# Side-chain recognition between a minibinder and a VOC domain protein

The target was a VOC domain-containing protein from Mycobacteriaceae.

Target sequence: MAIELLAPNVEIGLVTTNLKPMVEFYENFLGLPFQGDLDFPGGTMRRYGLGSNVLKLVTLDEPPAAGAVAGGGPAAAGIRYFTIVVANVTATAEQVKAAGYDVAQELAEFAPVPGMGWMFVADPDGNWVELVGPLG

Starting sequence of the 78-residue minibinder: GKKLSDKEIEEIAQELLRLIDEDDADGFLEVAKNLFFEAEEDSTAEVMRRVRKRAGDAAMPFLLNFVVPQRYYHMLNQ

The two are predicted to dock like this:
Amino acid sequence: MAIELLAPNVEIGLVTTNLKPMVEFYENFLGLPFQGDLDFPGGTMRRYGLGSNVLKLVTLDEPPAAGAVAGGGPAAAGIRYFTIVVANVTATAEQVKAAGYDVAQELAEFAPVPGMGWMFVADPDGNWVELVGPLG
Amino acid sequence: GKKLSDKEIEEIAQELLRLIDEDDADGFLEVAKNLFFEAEEDSTAEVMRRVRKRAGDAAMPFLLNFVVPQRYYHMLNQ
């Protein structure tokens, strides 16, 4: 018997020791709406909306011993990326490059559906964010 | 995969358009997956080109629901 979900959504926590550049990426570059800070014993979560979902930048009073593992799925098991659907992935790719962020995988067209493309950008900690959508 | 005739391409495109009009996401995905795995890539692309052209923005949620899961299969087989 499966669990009963109250509402379809997910919240993702990214633990970081590099908050300022991560805020610049998620809030300023991606434009995710800021929803507030929530303190808890041992840290703070900075919350951003993504539709019904939430992305949280988490800072801990005692930083973890290891940093983020860069390189996406090829580099390690675990949660390695997440996907954001964008209105114009060609324009988004240009914005990524103009902002100086790391293009982890270059924009490619998904040939079976012409005009749809995908790419990966790395955030300042090296976490992969996939960007998918119309090429223009 | 199988190269489809123009008639076969048009018939599948019309079926996908009908499924969009009926808001039948599961039906659309089933037909799109069968097309992707059974037909050659150029035939699949032409079907999808017609669907996107004729349905415009209404096609987008259906196409995205197909594109996101299938791109890994395509990437691994390149």

All structures and binding effects described here were predicted by computation, and none was measured.

## Helices 3 and 4 along the target's Phe110 loop

The variant p.Met60Ala + p.Phe66Met was a far poorer predicted binder than the starting design, which remained the incumbent. In the binder's helix 4, Met60 had rested on target Met116 and Pro134, and Phe66 on the target's loop residues Phe110 and Val113. With both swaps, the binder could not be placed reliably. Shortening one nonpolar side chain and removing the ring of another probably cost hydrophobic contact, but their effects could not be separated.

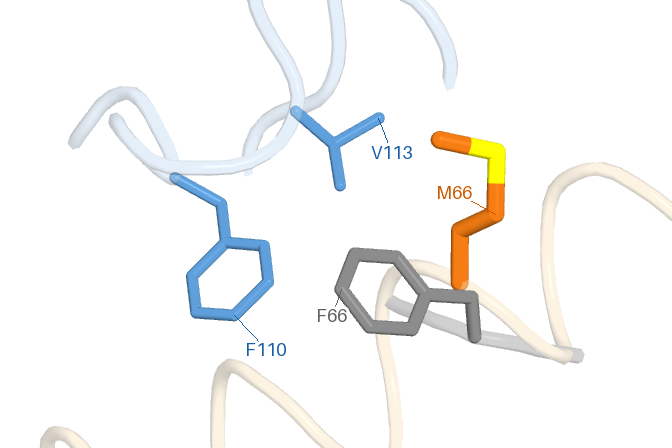
The p.Phe66Met swap, with the old side chain in gray, the new one in orange, and target Phe110 and Val113 in blue. Each close-up shows one of several predicted models, with close polar atoms joined by dashes; a bond that most other predictions lack is treated as absent in the text.

With p.Gln70Phe, predicted binding was stronger, and this variant became the incumbent. Binder Gln70, in helix 4, had lain against target Phe110, whereas the new ring only grazed it. A nonpolar residue may suit this aromatic neighborhood better than an amide, though the contacts did not account for the gain.

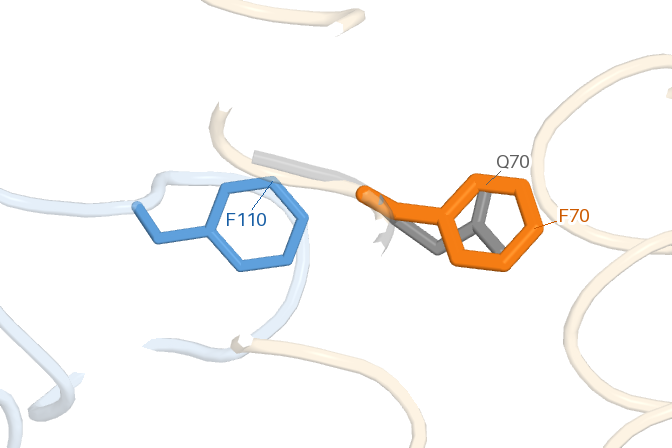
The p.Gln70Phe swap beside target Phe110.

The swap p.Glu41Leu left predicted binding about the same and was not kept. Glutamate and leucine at this helix 3 position both met target Ala111 and Pro112, while binder Phe36 lost its contact with target Phe110 in the variant. The carboxylate appeared to matter little against this uncharged stretch of loop.

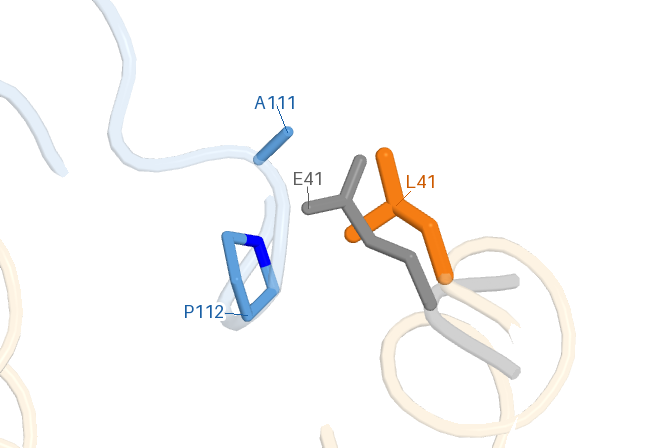
The p.Glu41Leu swap with target Ala111 and Pro112.

The combination p.Arg49Pro + p.Leu64Ile + p.Arg71Lys was computed to be highly unfavorable and was discarded. Binder Ile64 preserved the contacts with target Val85 and Met116, and binder Lys71 kept both the packing against target Phe110 and Trp118 and the salt bridge to Glu130. In helix 3, Pro49 settled against target Pro114, which arginine had only brushed.

Although helix 4 gained contacts elsewhere, binder Glu41 lost target Ala111, and binder Arg52 lost its hydrogen bond to the backbone of target Pro114. Proline lacks the amide hydrogen that a helix relies on, so distortion of helix 3 was a plausible cause, but no swap was tested alone.

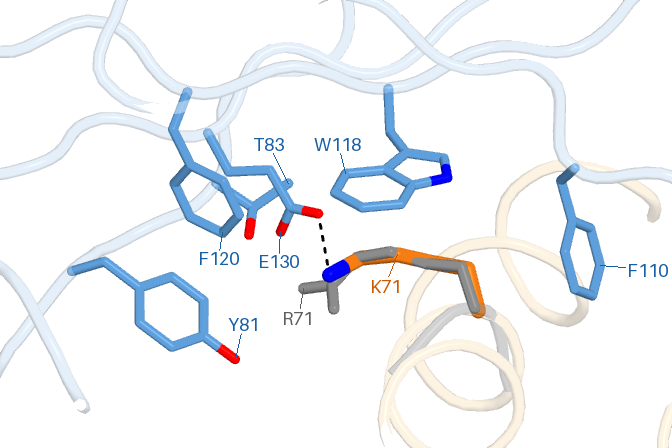
The p.Arg71Lys swap among target Tyr81, Phe110, Trp118 and Glu130.

For p.Arg49Glu, predicted binding was essentially unchanged, and the incumbent stayed. Like the arginine, binder Glu49 made only glancing contact with target Pro114. Tolerance of a charge reversal suggested that losing this positive charge had not been what harmed the preceding variant.

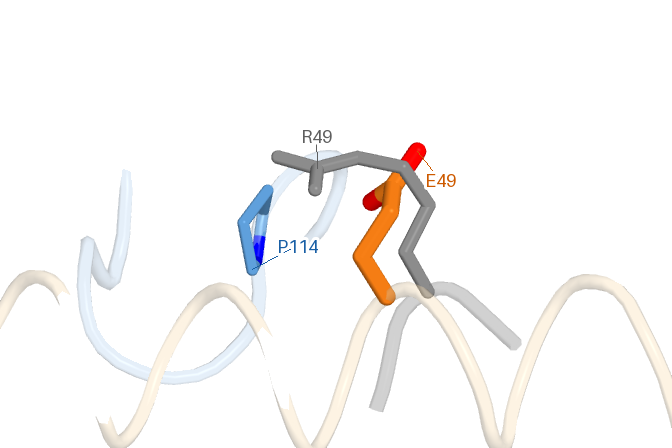
The p.Arg49Glu swap near target Pro114.

The variant p.Arg52Asn was about as good a predicted binder as the incumbent and did not replace it. Binder Arg52, in helix 3, had donated a hydrogen bond to the backbone of target Pro114, a residue that the shorter asparagine scarcely reached. Binder Met60 meanwhile gained contact with target Pro134. The hydrogen bond seemed either dispensable or offset by that packing.

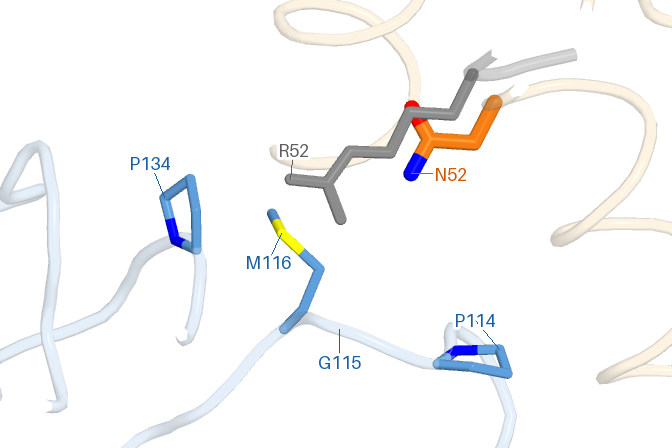
The p.Arg52Asn swap with target Pro114, Gly115, Met116 and Pro134.

## Where the target's loop meets its strands

The swap p.Met75Ala was computed to be roughly neutral and was not carried forward. Binder Met75, late in helix 4, had leaned on the target's strand residue Trp118, and alanine still reached that ring. The rest of the methionine side chain apparently added little in this design.

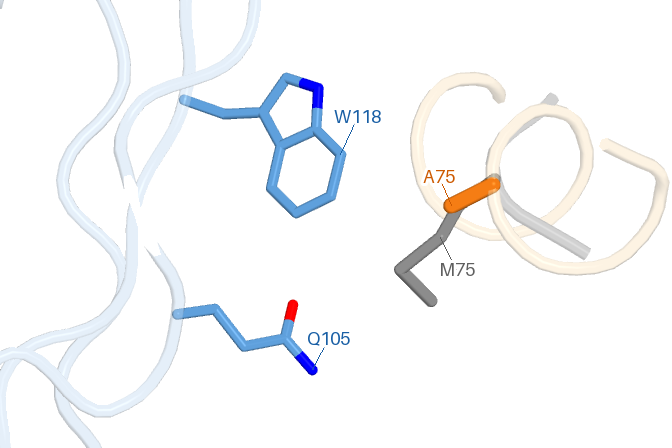
The p.Met75Ala swap beside target Gln105 and Trp118.

Predicted binding was weaker with p.Leu63Lys, so the incumbent kept its leucine. Either side chain in this helix 4 position touched target Val113, and the variant even added contacts from binder Ala45 to target Pro112 and from binder Tyr72 to target Tyr81. Lost packing therefore did not explain the result. A positive charge may have been poorly accommodated beside the valine.

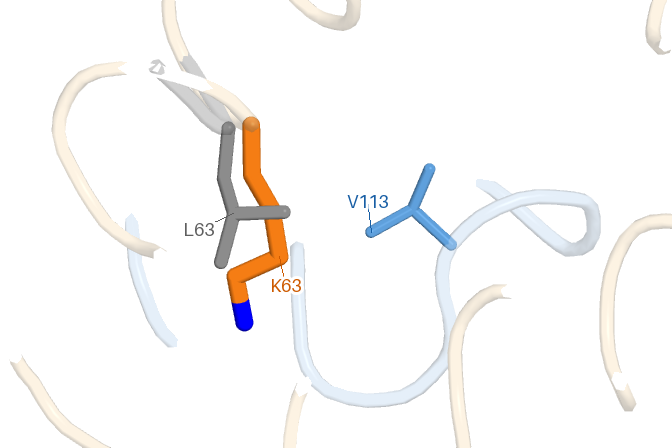
The p.Leu63Lys swap next to target Val113.

The pair p.Leu63Glu + p.Arg71Asp gave a better predicted binder, which became the incumbent. Binder Glu63 stayed against target Val113. Binder Asp71 still met target Phe110 and Trp118, but the salt bridge to target Glu130 gave way to a close approach of like charges. Elsewhere, binder Phe66, Val68 and Phe70 gained packing against target Pro112, Val132 and Phe110, respectively. Removing the long arginine may have let helix 4 seat well enough to outweigh the repulsion, although neither swap could be credited separately.

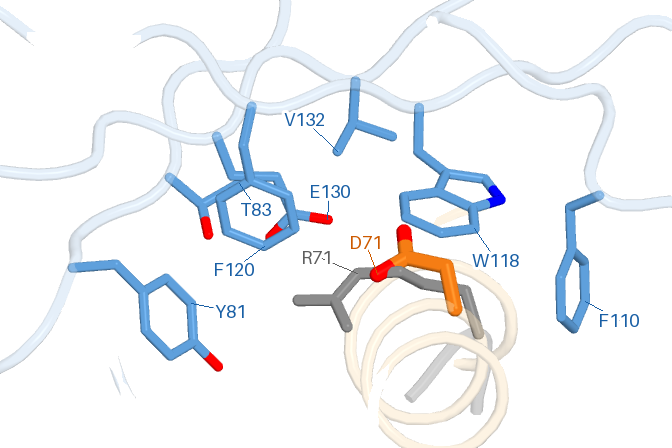
The p.Arg71Asp swap among target Phe110, Trp118, Glu130 and Val132.

With p.Arg52Lys, predicted binding was far weaker, and arginine was retained. Binder Arg52 had been hydrogen-bonded to the backbone of target Pro114, whereas the variant yielded no trustworthy arrangement of the complex. Because asparagine had been tolerated in an earlier incumbent, loss of that bond was not a sufficient explanation, and the cause remained unclear.

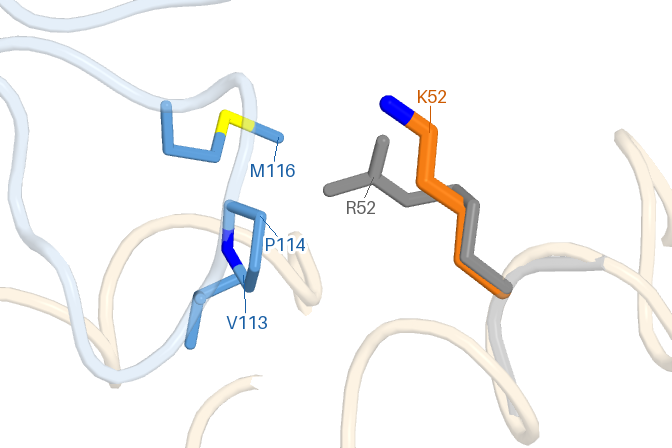
The p.Arg52Lys variant laid onto the earlier design's pose, with target Val113, Pro114 and Met116.

## The later turns of helix 4 around target Trp118

The swap p.His74Tyr made no appreciable difference to predicted binding, leaving the incumbent in place. Binder His74 had contacted target Phe110, and the larger tyrosine also reached target Pro112 and Trp118. At the same time, binder Arg52 lost its hydrogen bond to the backbone of target Pro114, so gains and losses may have balanced.

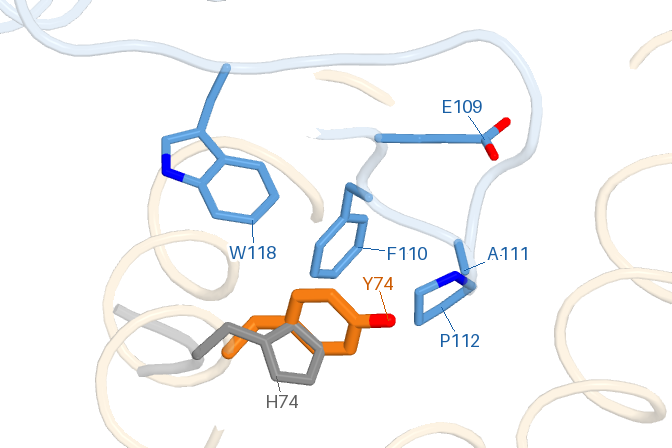
The p.His74Tyr swap with target Phe110, Pro112 and Trp118.

The variant p.Pro69Ser + p.Tyr72Phe + p.His74Tyr was computed to be favorable, and all three swaps entered the incumbent. Binder position 69 had no persistent target contact before or after. Binder Tyr72 had touched target Tyr81 and Phe120; without the hydroxyl, the ring kept Tyr81 and met the target's helical residues Gly73 and Pro74. Binder Tyr74 again spanned target Phe110, Pro112 and Trp118, and binder Val67 gained target Val132.

Since Tyr74 alone had been neutral, the gain presumably required at least one of its companions. Replacing proline may have relaxed helix 4, or the less polar Phe72 may have fitted its site better.

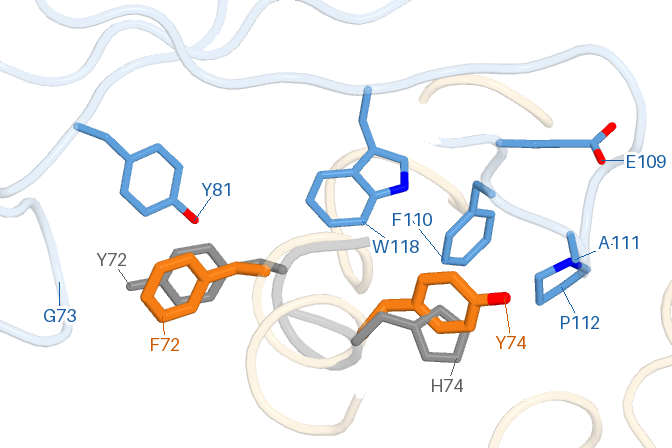
The p.His74Tyr and p.Tyr72Phe swaps with target Gly73, Tyr81, Phe110, Pro112 and Trp118.

Predicted binding grew stronger with p.Asp71Ala, which was carried forward. Binder Ala71 kept contact with target Trp118, gave up target Phe110, and no longer held a negative charge near target Glu130. Binder Val68 also gained target Thr83. Relief of repulsion was the likely benefit. Taken with the arginine, lysine and aspartate designs, this suggested that a small neutral residue served the site better than a salt bridge did.

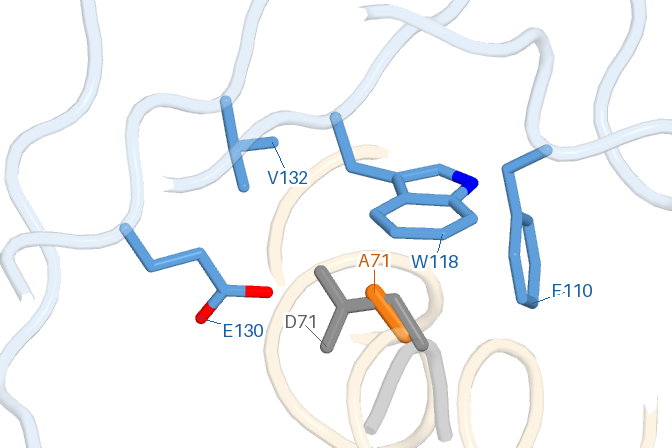
The p.Asp71Ala swap among target Phe110, Trp118, Glu130 and Val132.

The swap p.Tyr74Trp produced a much poorer predicted binder and was dropped. Where binder Tyr74 had bridged target Phe110, Pro112 and Trp118, tryptophan found no lasting contact. Binder Glu41 also lost target Pro112, and binder Met60 lost target Met116 and Pro134. The indole was probably too bulky for the site and shifted the binder as a whole.

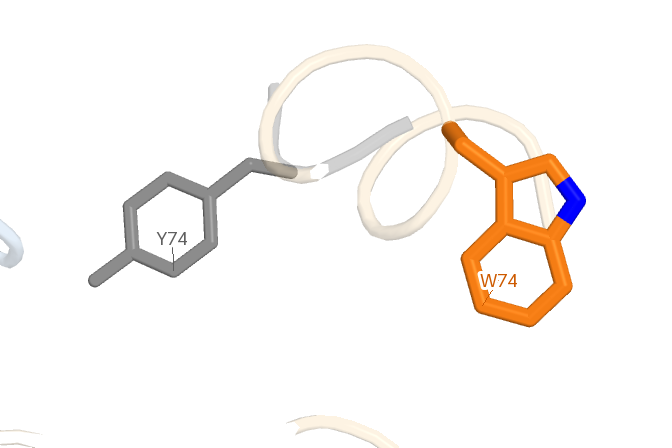
The p.Tyr74Trp swap, with the old binder laid onto the new pose and no target residue near enough to be drawn.

## The face of helix 4 over target Pro112 and Val113

The variant p.Glu63Tyr was computed to be unfavorable, and glutamate stayed. In the incumbent, binder Glu63 lay against target Val113 and Met116, whereas tyrosine kept only Val113. The rigid ring may have fitted less well than a slimmer chain, although the earlier lysine result suggested that flexibility alone was not enough.

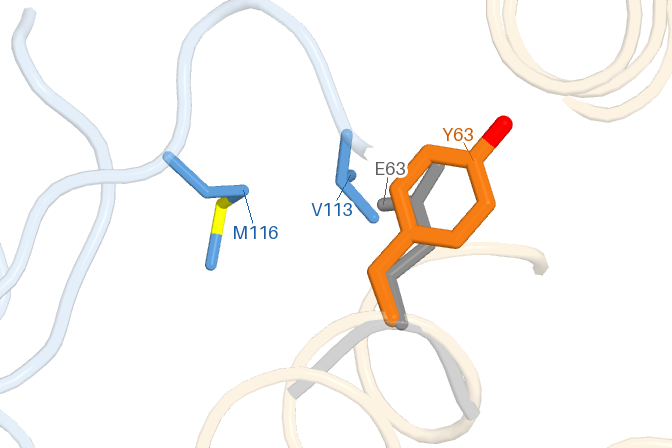
The p.Glu63Tyr swap beside target Val113 and Met116.

With p.Tyr74His, predicted binding became much weaker, so the incumbent kept tyrosine. Binder His74 touched target Phe110 and Trp118 but missed Pro112, and binder Met60 lost target Met116. Histidine and tyrosine had been interchangeable before binder positions 69, 71 and 72 changed. Those swaps had perhaps produced a fit that depended on the reach of tyrosine.

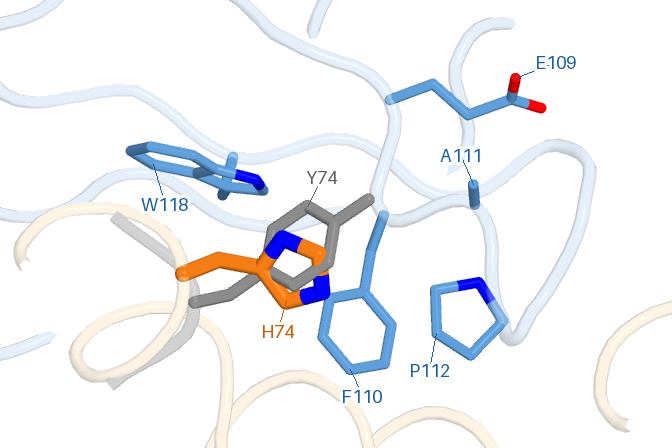
The p.Tyr74His swap with target Phe110, Pro112 and Trp118.

The swap p.Phe66Val made a far poorer predicted binder and was not adopted. The ring of binder Phe66 had covered target Phe110, Pro112 and Val113, while valine reached only Val113. Binder Met60 again parted from target Met116. A broad aromatic surface seemed necessary here, which was also consistent with the earlier variant containing Met66.

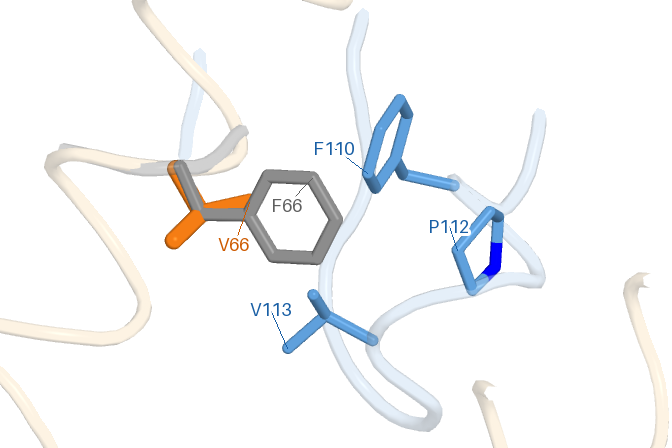
The p.Phe66Val swap against target Phe110, Pro112 and Val113.

## The interface as a whole

The best design was the incumbent established by p.Asp71Ala, a far better predicted binder than the start. Relative to the starting sequence, it carried p.Leu63Glu + p.Pro69Ser + p.Gln70Phe + p.Arg71Ala + p.Tyr72Phe + p.His74Tyr, and its interface was modelled with confidence.

Final sequence: GKKLSDKEIEEIAQELLRLIDEDDADGFLEVAKNLFFEAEEDSTAEVMRRVRKRAGDAAMPFELNFVVSFAFYYMLNQ

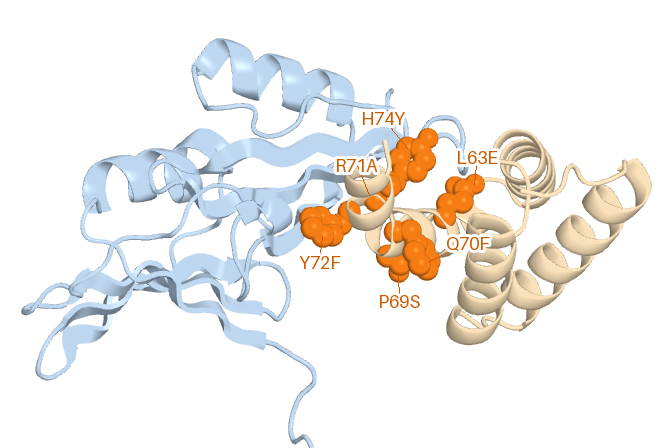
The whole final complex, with the target in pale blue, the binder in pale orange, and side chains that differ from the start as orange spheres.

The predictions favored a largely nonpolar helix 4 laid across the target's loop and neighboring strands. Against the loop from Phe110 to Val113, they favored aromatic binder residues: Phe66, Phe70 and, in the final setting, Tyr74. Over the strands, binder Met60, Leu64, Val67 and Val68 supplied aliphatic packing, and Phe72 extended it to target Tyr81 and Pro74, though these were not tested singly. Contact between binder Met60 and target Met116 vanished in several of the poorest predicted binders. A small uncharged residue was preferred at binder position 71, and glutamate suited position 63 in the designs that carried it. Binder positions 41, 49 and 75 each tolerated a substantial change.

The predictions argued against shrinking binder Phe66, replacing the final Tyr74 with histidine or tryptophan, placing lysine at position 52, putting lysine or tyrosine at 63, and leaving an acid beside target Glu130. More tentatively, they also favored keeping proline out of the binder's contacting helices.